The target is a DUF2795 domain-containing protein from Pseudonocardiaceae, possibly one domain of a longer chain. The site is a mostly helical surface with adjoining loops, and the binder is an antibody Fv. All structures and outcomes here are model predictions, plausible but untested by experiment.

Target: MVSVVINVDSMAGAVPVTRFEILDAVEGAFVRRPVTKSELLESARDAGARVELLATLNRLRDRRFSNARDLWADLEDVPVDR

Starting design: VH: QVQLQESGPGLVKPSETLSLTCTVSGGSISSRGSSWGWIRQPPGKGLEWIGSIYPNGNALYNPSLKSRVTISVDTSKNQFSLKMNSMTAADTAVYYCARASSLTVSSGGYTYLISFVYWGQGTLVTVSS VL: QSALTQPPSVSGAPGQRVAISCTGSSANTDGNRIVHWYQQLPRTAPKLLIYGNRNRASGVPDRFSGSQSGTSASLVITGLQPEDEADYFCQSIDLNTTLRVFGTGTKVTVL

Folding the sequences together gives this model.
């Protein structure tokens, strides 16, 4: 299983992905709307997003996003903050 | 350590255009995970976000000001700039430039912040005939 | 543009607890927002104090704490000290629209 290969989160090394963290990485992409999933991933990579953030963004549907509200519709389980 | 310094005229006539420049030192304006903002504060009043720009030139603006504001970046000079058209007495304020950048949370994690961590000292702009 | 409402002033003696509210009529009622707090000493630029609702910025003493619930946020200072006399501003960020709004500001006076 893929989960066995991934480092297990700990208090010292792991932080849950939050909506705040996602928006910090991708808000610049929303200057031009609508935005594609590929453009959001590119924006996050350019911002230096950690692997867990990129994995979370990969759960987005392959569709157009008109504003950040559309992200949360696809990522309902992601908390606002910690 | 990153430092920001505003420069430009302290006095602007009504209906004219304000032009301010922020010079960044101690770090690169192209730093990953950073954005650069303009905020103003009328004397004795609160703060108002004007807009922010990313190193790639993408800018976000306060909707109430968007029609008359342009923010730009010049990476070769390590500077970003504000132009605001059609100035009036209501635009008299201290204008700050600031950097929003990533911080590590105290619990050992990461966050990228949309908060302004580093600020310039501010420059007073007075709009008067 | 609308601003978040803060009390114009609060005061306390050294050692006391003061609280500053930050309340908005933001269109965002679904809790999808983040609040930051800034401290501004006289004739200086604002300084980030609390980010992401409750996280203290580097070097900020633990007597400062923040919280957010619904359309309201709060900054609490316990063990009030003379150096805490300053203006305090909240800032919200709507995670649906990216709109940033500052509060009206609160002057804290240490008696």

Binder residues carry H: (heavy) or L: (light) and are numbered sequentially along each chain; target residues have no prefix. At the start, the heavy chain lay against D24, E27 and V31, the light chain reached R19, W72 and D81, and both met F20. Each mutant was compared with the working design, the best one so far.

The first mutant was H:S115F, at a CDR-H3 serine with no steady target contact. It was predicted to be strongly deleterious. No reliable pose emerged, perhaps because the ring disturbed the loop.

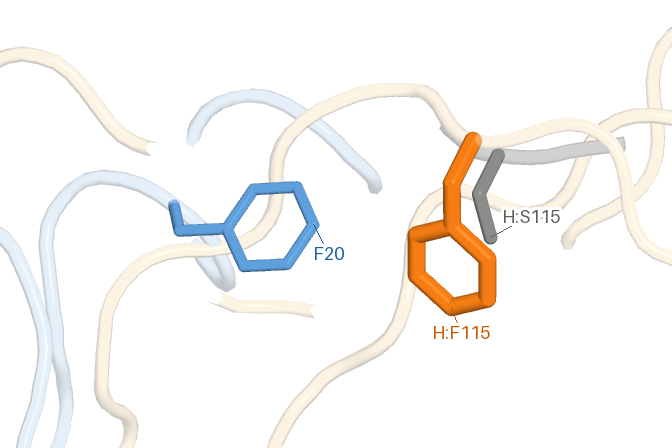
H:S115F near F20, overlaid on the earlier pose, with the old side chain gray, the new one orange and target residues blue. The close-ups each come from a single predicted structure, whose polar contacts are dashed; the description keeps to bonds found in a majority of the models.

In H:Y110R+L:R33Y+L:R100K, the CDR-H3 tyrosine had grazed V15, R50 and R82, L:R33 (CDR-L1) had grazed V80, and L:R100 (CDR-L3) had formed a salt bridge with E27. The mutant came out ahead in the prediction and became the working design. H:R110 made no steady contact, L:Y33 still grazed V80, and L:K100 kept the bridge. Elsewhere, hydrogen bonds to G28 and D24 and some packing on R19 were lost. The contacts do not explain the gain, and no single mutation can be credited.

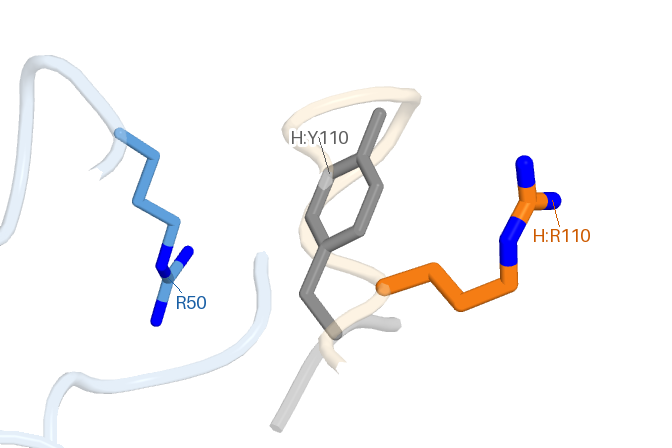
H:Y110R with target R50.

H:L103R replaced a CDR-H3 leucine that had no lasting contact. The predicted effect was positive, and the mutation was kept. The pose shifted, though the arginine found no steady partner. Its charge may have suited the acidic surface around D24, but no contact showed this.

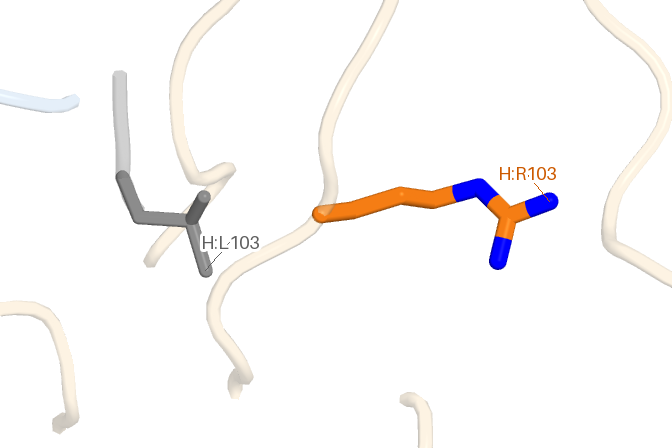
H:L103R, with the old binder overlaid on the new pose and no target residue close enough to draw.

H:S115F was tried again in this background, where the serine still had no steady contact. The modelled interaction got weaker. The phenylalanine only brushed F20, while L:I34 gained packing on V80 and D81. In both backgrounds, the ring probably cost more in crowding than it offered in contact.

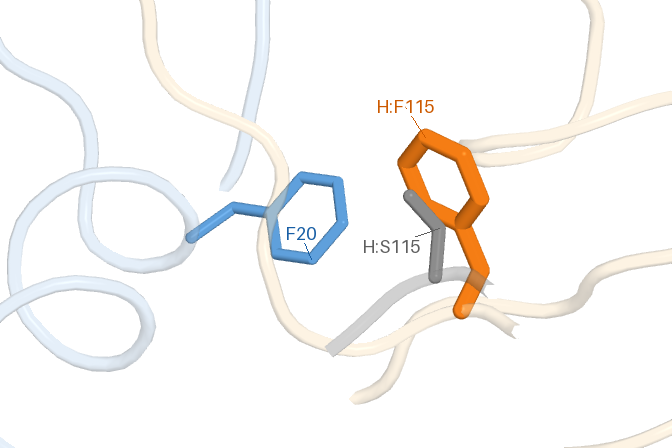
H:S115F with target F20.

H:T111V+L:R54Y+L:N55G changed a CDR-H3 threonine that skimmed D24 and A47, a CDR-L2 arginine bridged to D81, and its neighbor, which had no steady contact. This was computed to be unfavorable. The pose moved, neither H:V111 nor L:G55 held a contact, L:Y54 only skimmed D81, and L:N32 lost its hydrogen bond to R19. The missing salt bridge was a plausible cause, though not an isolated one.

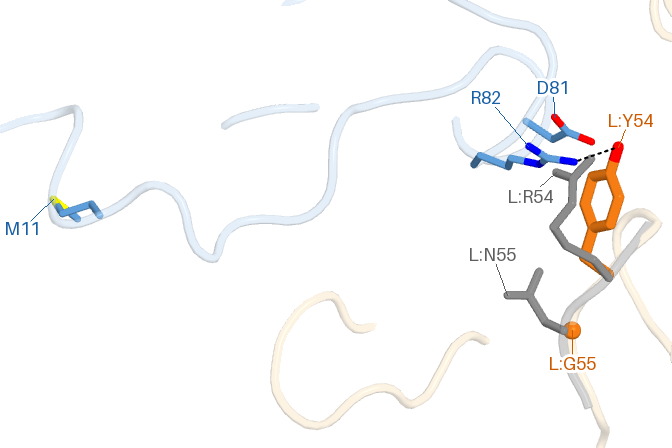
L:R54Y and L:N55G with target M11, D81 and R82.

L:N32D altered the CDR-L1 asparagine that hydrogen-bonded to R19. It fell far behind in the prediction, with no dependable pose. Aspartate might seem a natural partner for arginine, but the position may need the amide's hydrogen-bond donor or tolerate charge poorly beside F20 and W72.

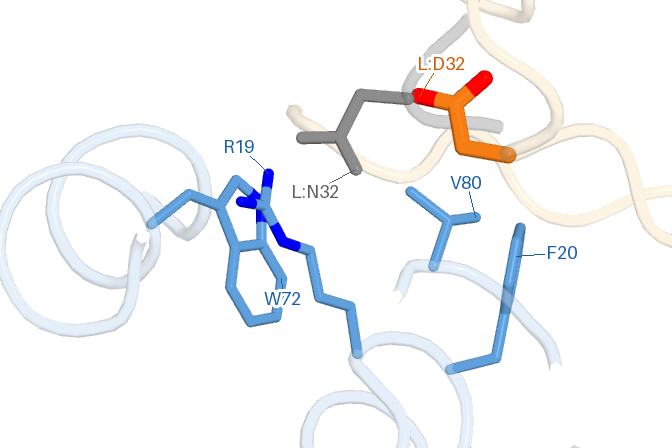
L:N32D with target R19, F20, W72 and V80.

H:L113P changed a CDR-H3 leucine that packed against D24 and hydrogen-bonded to it through the backbone. The mutation was predicted to be beneficial and was carried forward. In a shifted pose, the proline packed on F20 and D24, and H:R32 gained packing on A47. Proline has no backbone NH to donate, so the added packing and a stiffer loop presumably outweighed the lost bond.

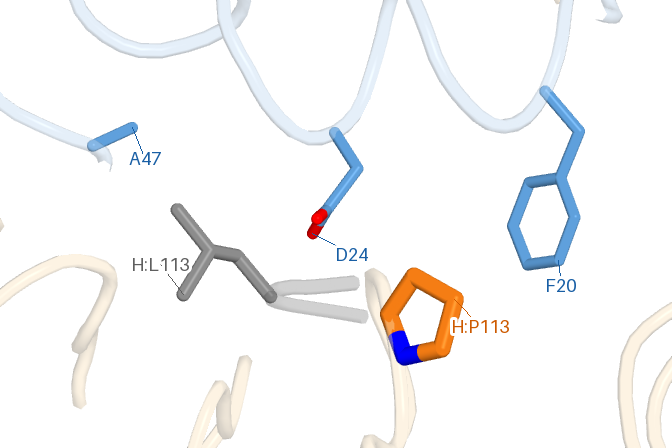
H:L113P with target F20, D24 and A47.

L:N96Y replaced the CDR-L3 asparagine that made backbone-to-backbone hydrogen bonds with A68 and R69 and rested on R69. The predicted effect was strongly negative. The complex had no trustworthy pose, suggesting that this close backbone approach could not accommodate a ring.

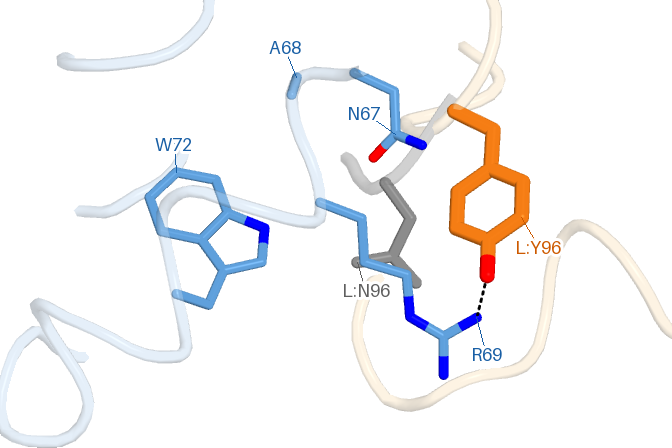
L:N96Y with target N67, A68, R69 and W72.

H:S101R was made at a CDR-H3 serine in marginal contact with D24. The modelled interaction got much weaker. The arginine remained marginal, forming no salt bridge, and H:R32 lost its packing on A47. The long side chain may have displaced its neighbors.

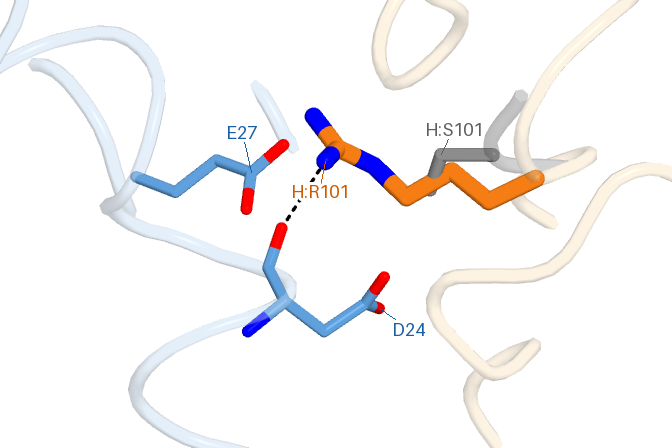
H:S101R with target D24 and E27.

H:Y54R replaced the CDR-H2 tyrosine that packed on E27 and G28 and hydrogen-bonded to E27 and the G28 backbone. It was computed to be highly unfavorable. The arginine did form salt bridges with D24 and E27 and a hydrogen bond to the D24 backbone, and the shifted pose added packing on G28, V80 and F20 elsewhere. These apparently could not replace a flat ring fitted against the helix at a glycine.

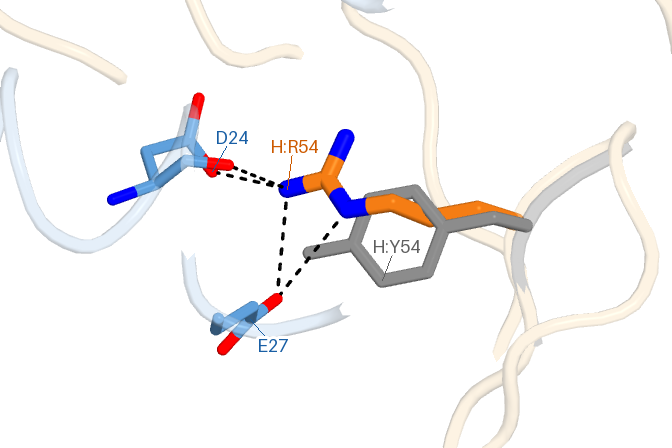
H:Y54R with target D24 and E27, the old binder overlaid on the new pose.

In H:L60V+L:G31I+L:N53R, the CDR-H2 leucine had packed on E27 and V31, the CDR-L1 glycine had grazed V80, and the CDR-L2 asparagine had hydrogen-bonded to D81. The mutant came out far behind in the prediction. No reliable pose was found; shorter reach at H:60 or added bulk at either light-chain position could have been responsible.

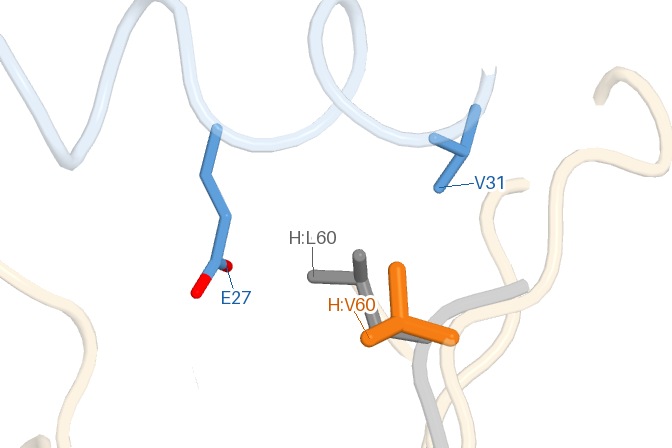
H:L60V near E27 and V31, overlaid on the earlier pose.

H:A59F+H:I114F+L:T98N changed a CDR-H2 alanine that skimmed V31, a CDR-H3 isoleucine packed on L23 and D24 with a backbone bond to D24, and a CDR-L3 threonine packed on L23 and E27. The combination was predicted to be strongly deleterious. H:F59 packed on target R32, H:F114 added F20 and E27, and L:N98 kept the threonine's partners. However, H:L60 lost E27, L:N32 lost R19 and L:L95 lost W72, so the larger residues may have pried other contacts apart.

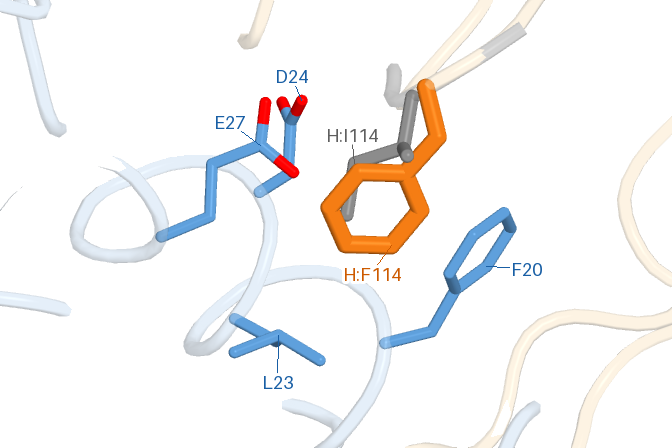
H:I114F with target F20, L23, D24 and E27.

L:D94S replaced a CDR-L3 aspartate that only brushed L23. The predicted effect was large and negative. Serine brushed L23 too, while L:I34 gained packing on V80 and L:N96 a hydrogen bond to W72. These contacts do not account for the drop; the aspartate may have supported the loop's shape.

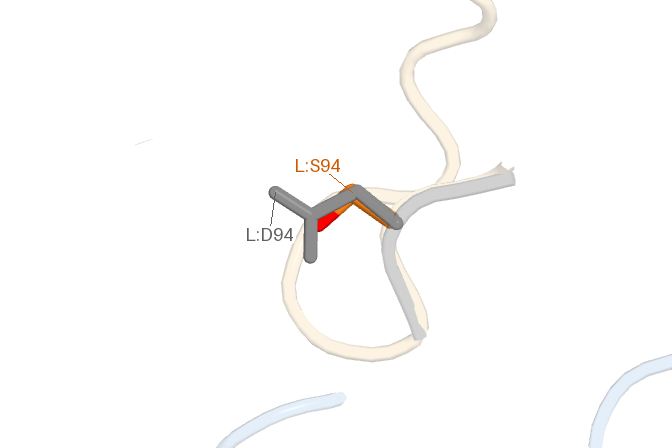
L:D94S, with no target residue near enough to draw.

H:Y54D+H:R103N+L:R54A replaced the tyrosine on E27 and G28, the light-chain arginine bridged to D81, and H:R103. In the working design, H:R103 by now formed a salt bridge with D24, packed on A47 and hydrogen-bonded to its backbone. The mutant was computed to be very unfavorable and had no dependable pose. Removing two salt bridges while placing a carboxylate beside E27 probably worked against this acidic surface.

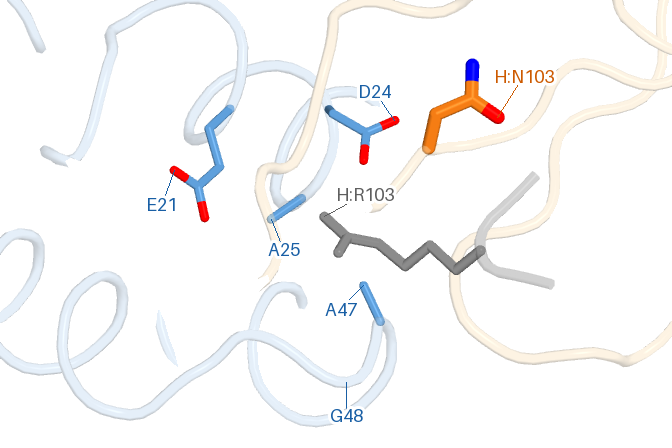
H:R103N near E21, D24, A25 and A47, overlaid on the earlier pose.

H:S101F revisited the serine at the edge of D24. The modelled interaction weakened sharply. Phenylalanine made no steady contact, and although H:S102 gained a hydrogen bond to D24, H:R32 again lost A47. That both arginine and phenylalanine did this pointed to size as the problem.

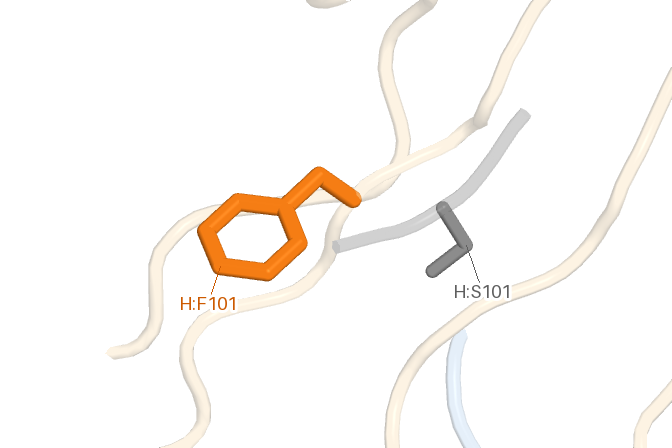
H:S101F, with the old binder overlaid on the new pose and no target residue within drawing range.

H:Y54F+L:Y33L+L:L95F changed the tyrosine bonded to E27 and G28, the tyrosine grazing V80, and a CDR-L3 leucine. That leucine packed among R19, F20, L23, W72 and V80, with a backbone bond to W72. The prediction put this mutant far behind, without a credible pose. Loss of the H:Y54 hydroxyl and overfilling of the leucine's pocket were both possible causes.

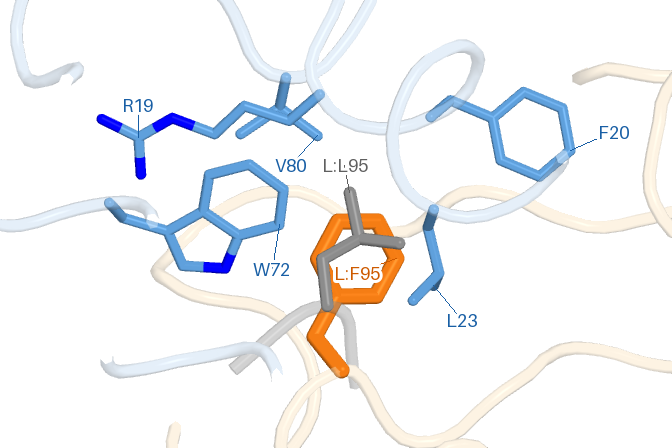
L:L95F with target R19, F20, L23, W72 and V80.

L:N96Q lengthened the asparagine lying against A68 and R69 by one methylene. It was predicted to be severely deleterious, and no reliable pose emerged. As with tyrosine, the likely reason was that the backbone pairing depended on asparagine's compact size or conformational preferences.

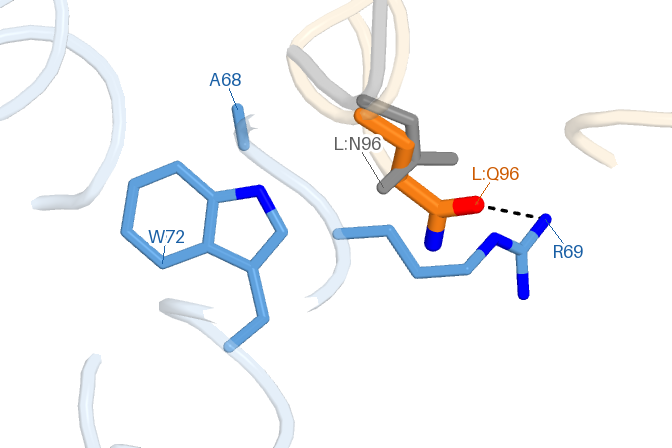
L:N96Q with target A68, R69 and W72.

H:R103S+L:G31D+L:L95F replaced the arginine on D24 and A47, the glycine near V80 and the leucine beside F20 and W72. The predicted effect was strongly negative, with no trustworthy pose. A lost salt bridge, a new charge or a crowded pocket could each have contributed. L:L95F was never tested alone, so its share remained uncertain.

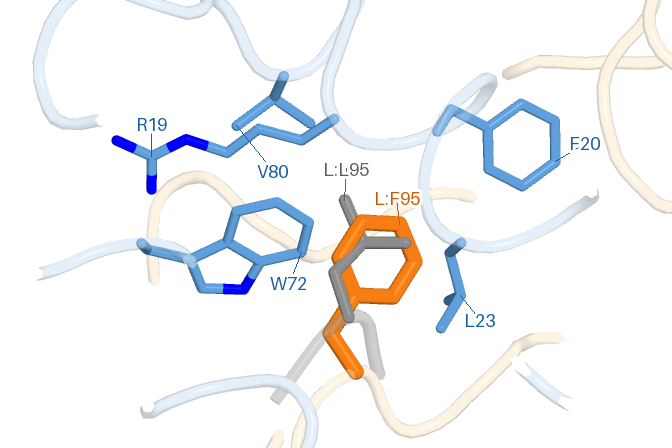
L:L95F among target R19, F20, L23, W72 and V80.

The best design overall carried H:L103R+H:Y110R+H:L113P+L:R33Y+L:R100K. It came out far ahead of the start in the prediction, with a confidently modelled interface.

Final design: VH: QVQLQESGPGLVKPSETLSLTCTVSGGSISSRGSSWGWIRQPPGKGLEWIGSIYPNGNALYNPSLKSRVTISVDTSKNQFSLKMNSMTAADTAVYYCARASSRTVSSGGRTYPISFVYWGQGTLVTVSS VL: QSALTQPPSVSGAPGQRVAISCTGSSANTDGNYIVHWYQQLPRTAPKLLIYGNRNRASGVPDRFSGSQSGTSASLVITGLQPEDEADYFCQSIDLNTTLKVFGTGTKVTVL

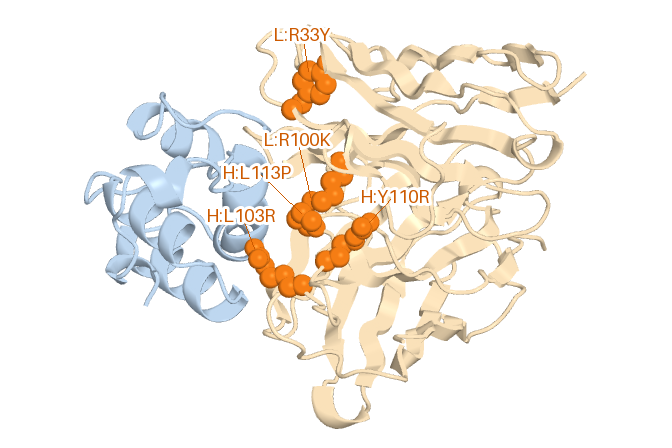
The final complex, with the target pale blue, the binder pale orange and the side chains that differ from the start as orange spheres.

The predictions favor a binder that pairs this target's acidic residues with well-placed cations: H:R103 at D24, L:K100 at E27 and L:R54 at D81. They favor moderately sized nonpolar side chains around F20 and L23, namely H:P113, H:I114, L:I34 and L:L95, with the last also reaching W72. Along the helix from E27 to V31, the preferred arrangement is tyrosine at H:54 supported by H:L60, while H:R32 holds the stretch from R45 to G48. Asparagine is favored at L:32 against R19 and at L:96 against the A68 and R69 backbone.

The predictions argue against bulk at H:101 and H:115, larger residues at L:96, aspartate at L:32, and trading H:Y54 for arginine to gain salt bridges. They also favor keeping L:D94 despite its slight contact. Extra contacts alone did not make a design better, and the preferences at H:60, H:114, L:54 and L:95 are less certain because those positions changed only in combination.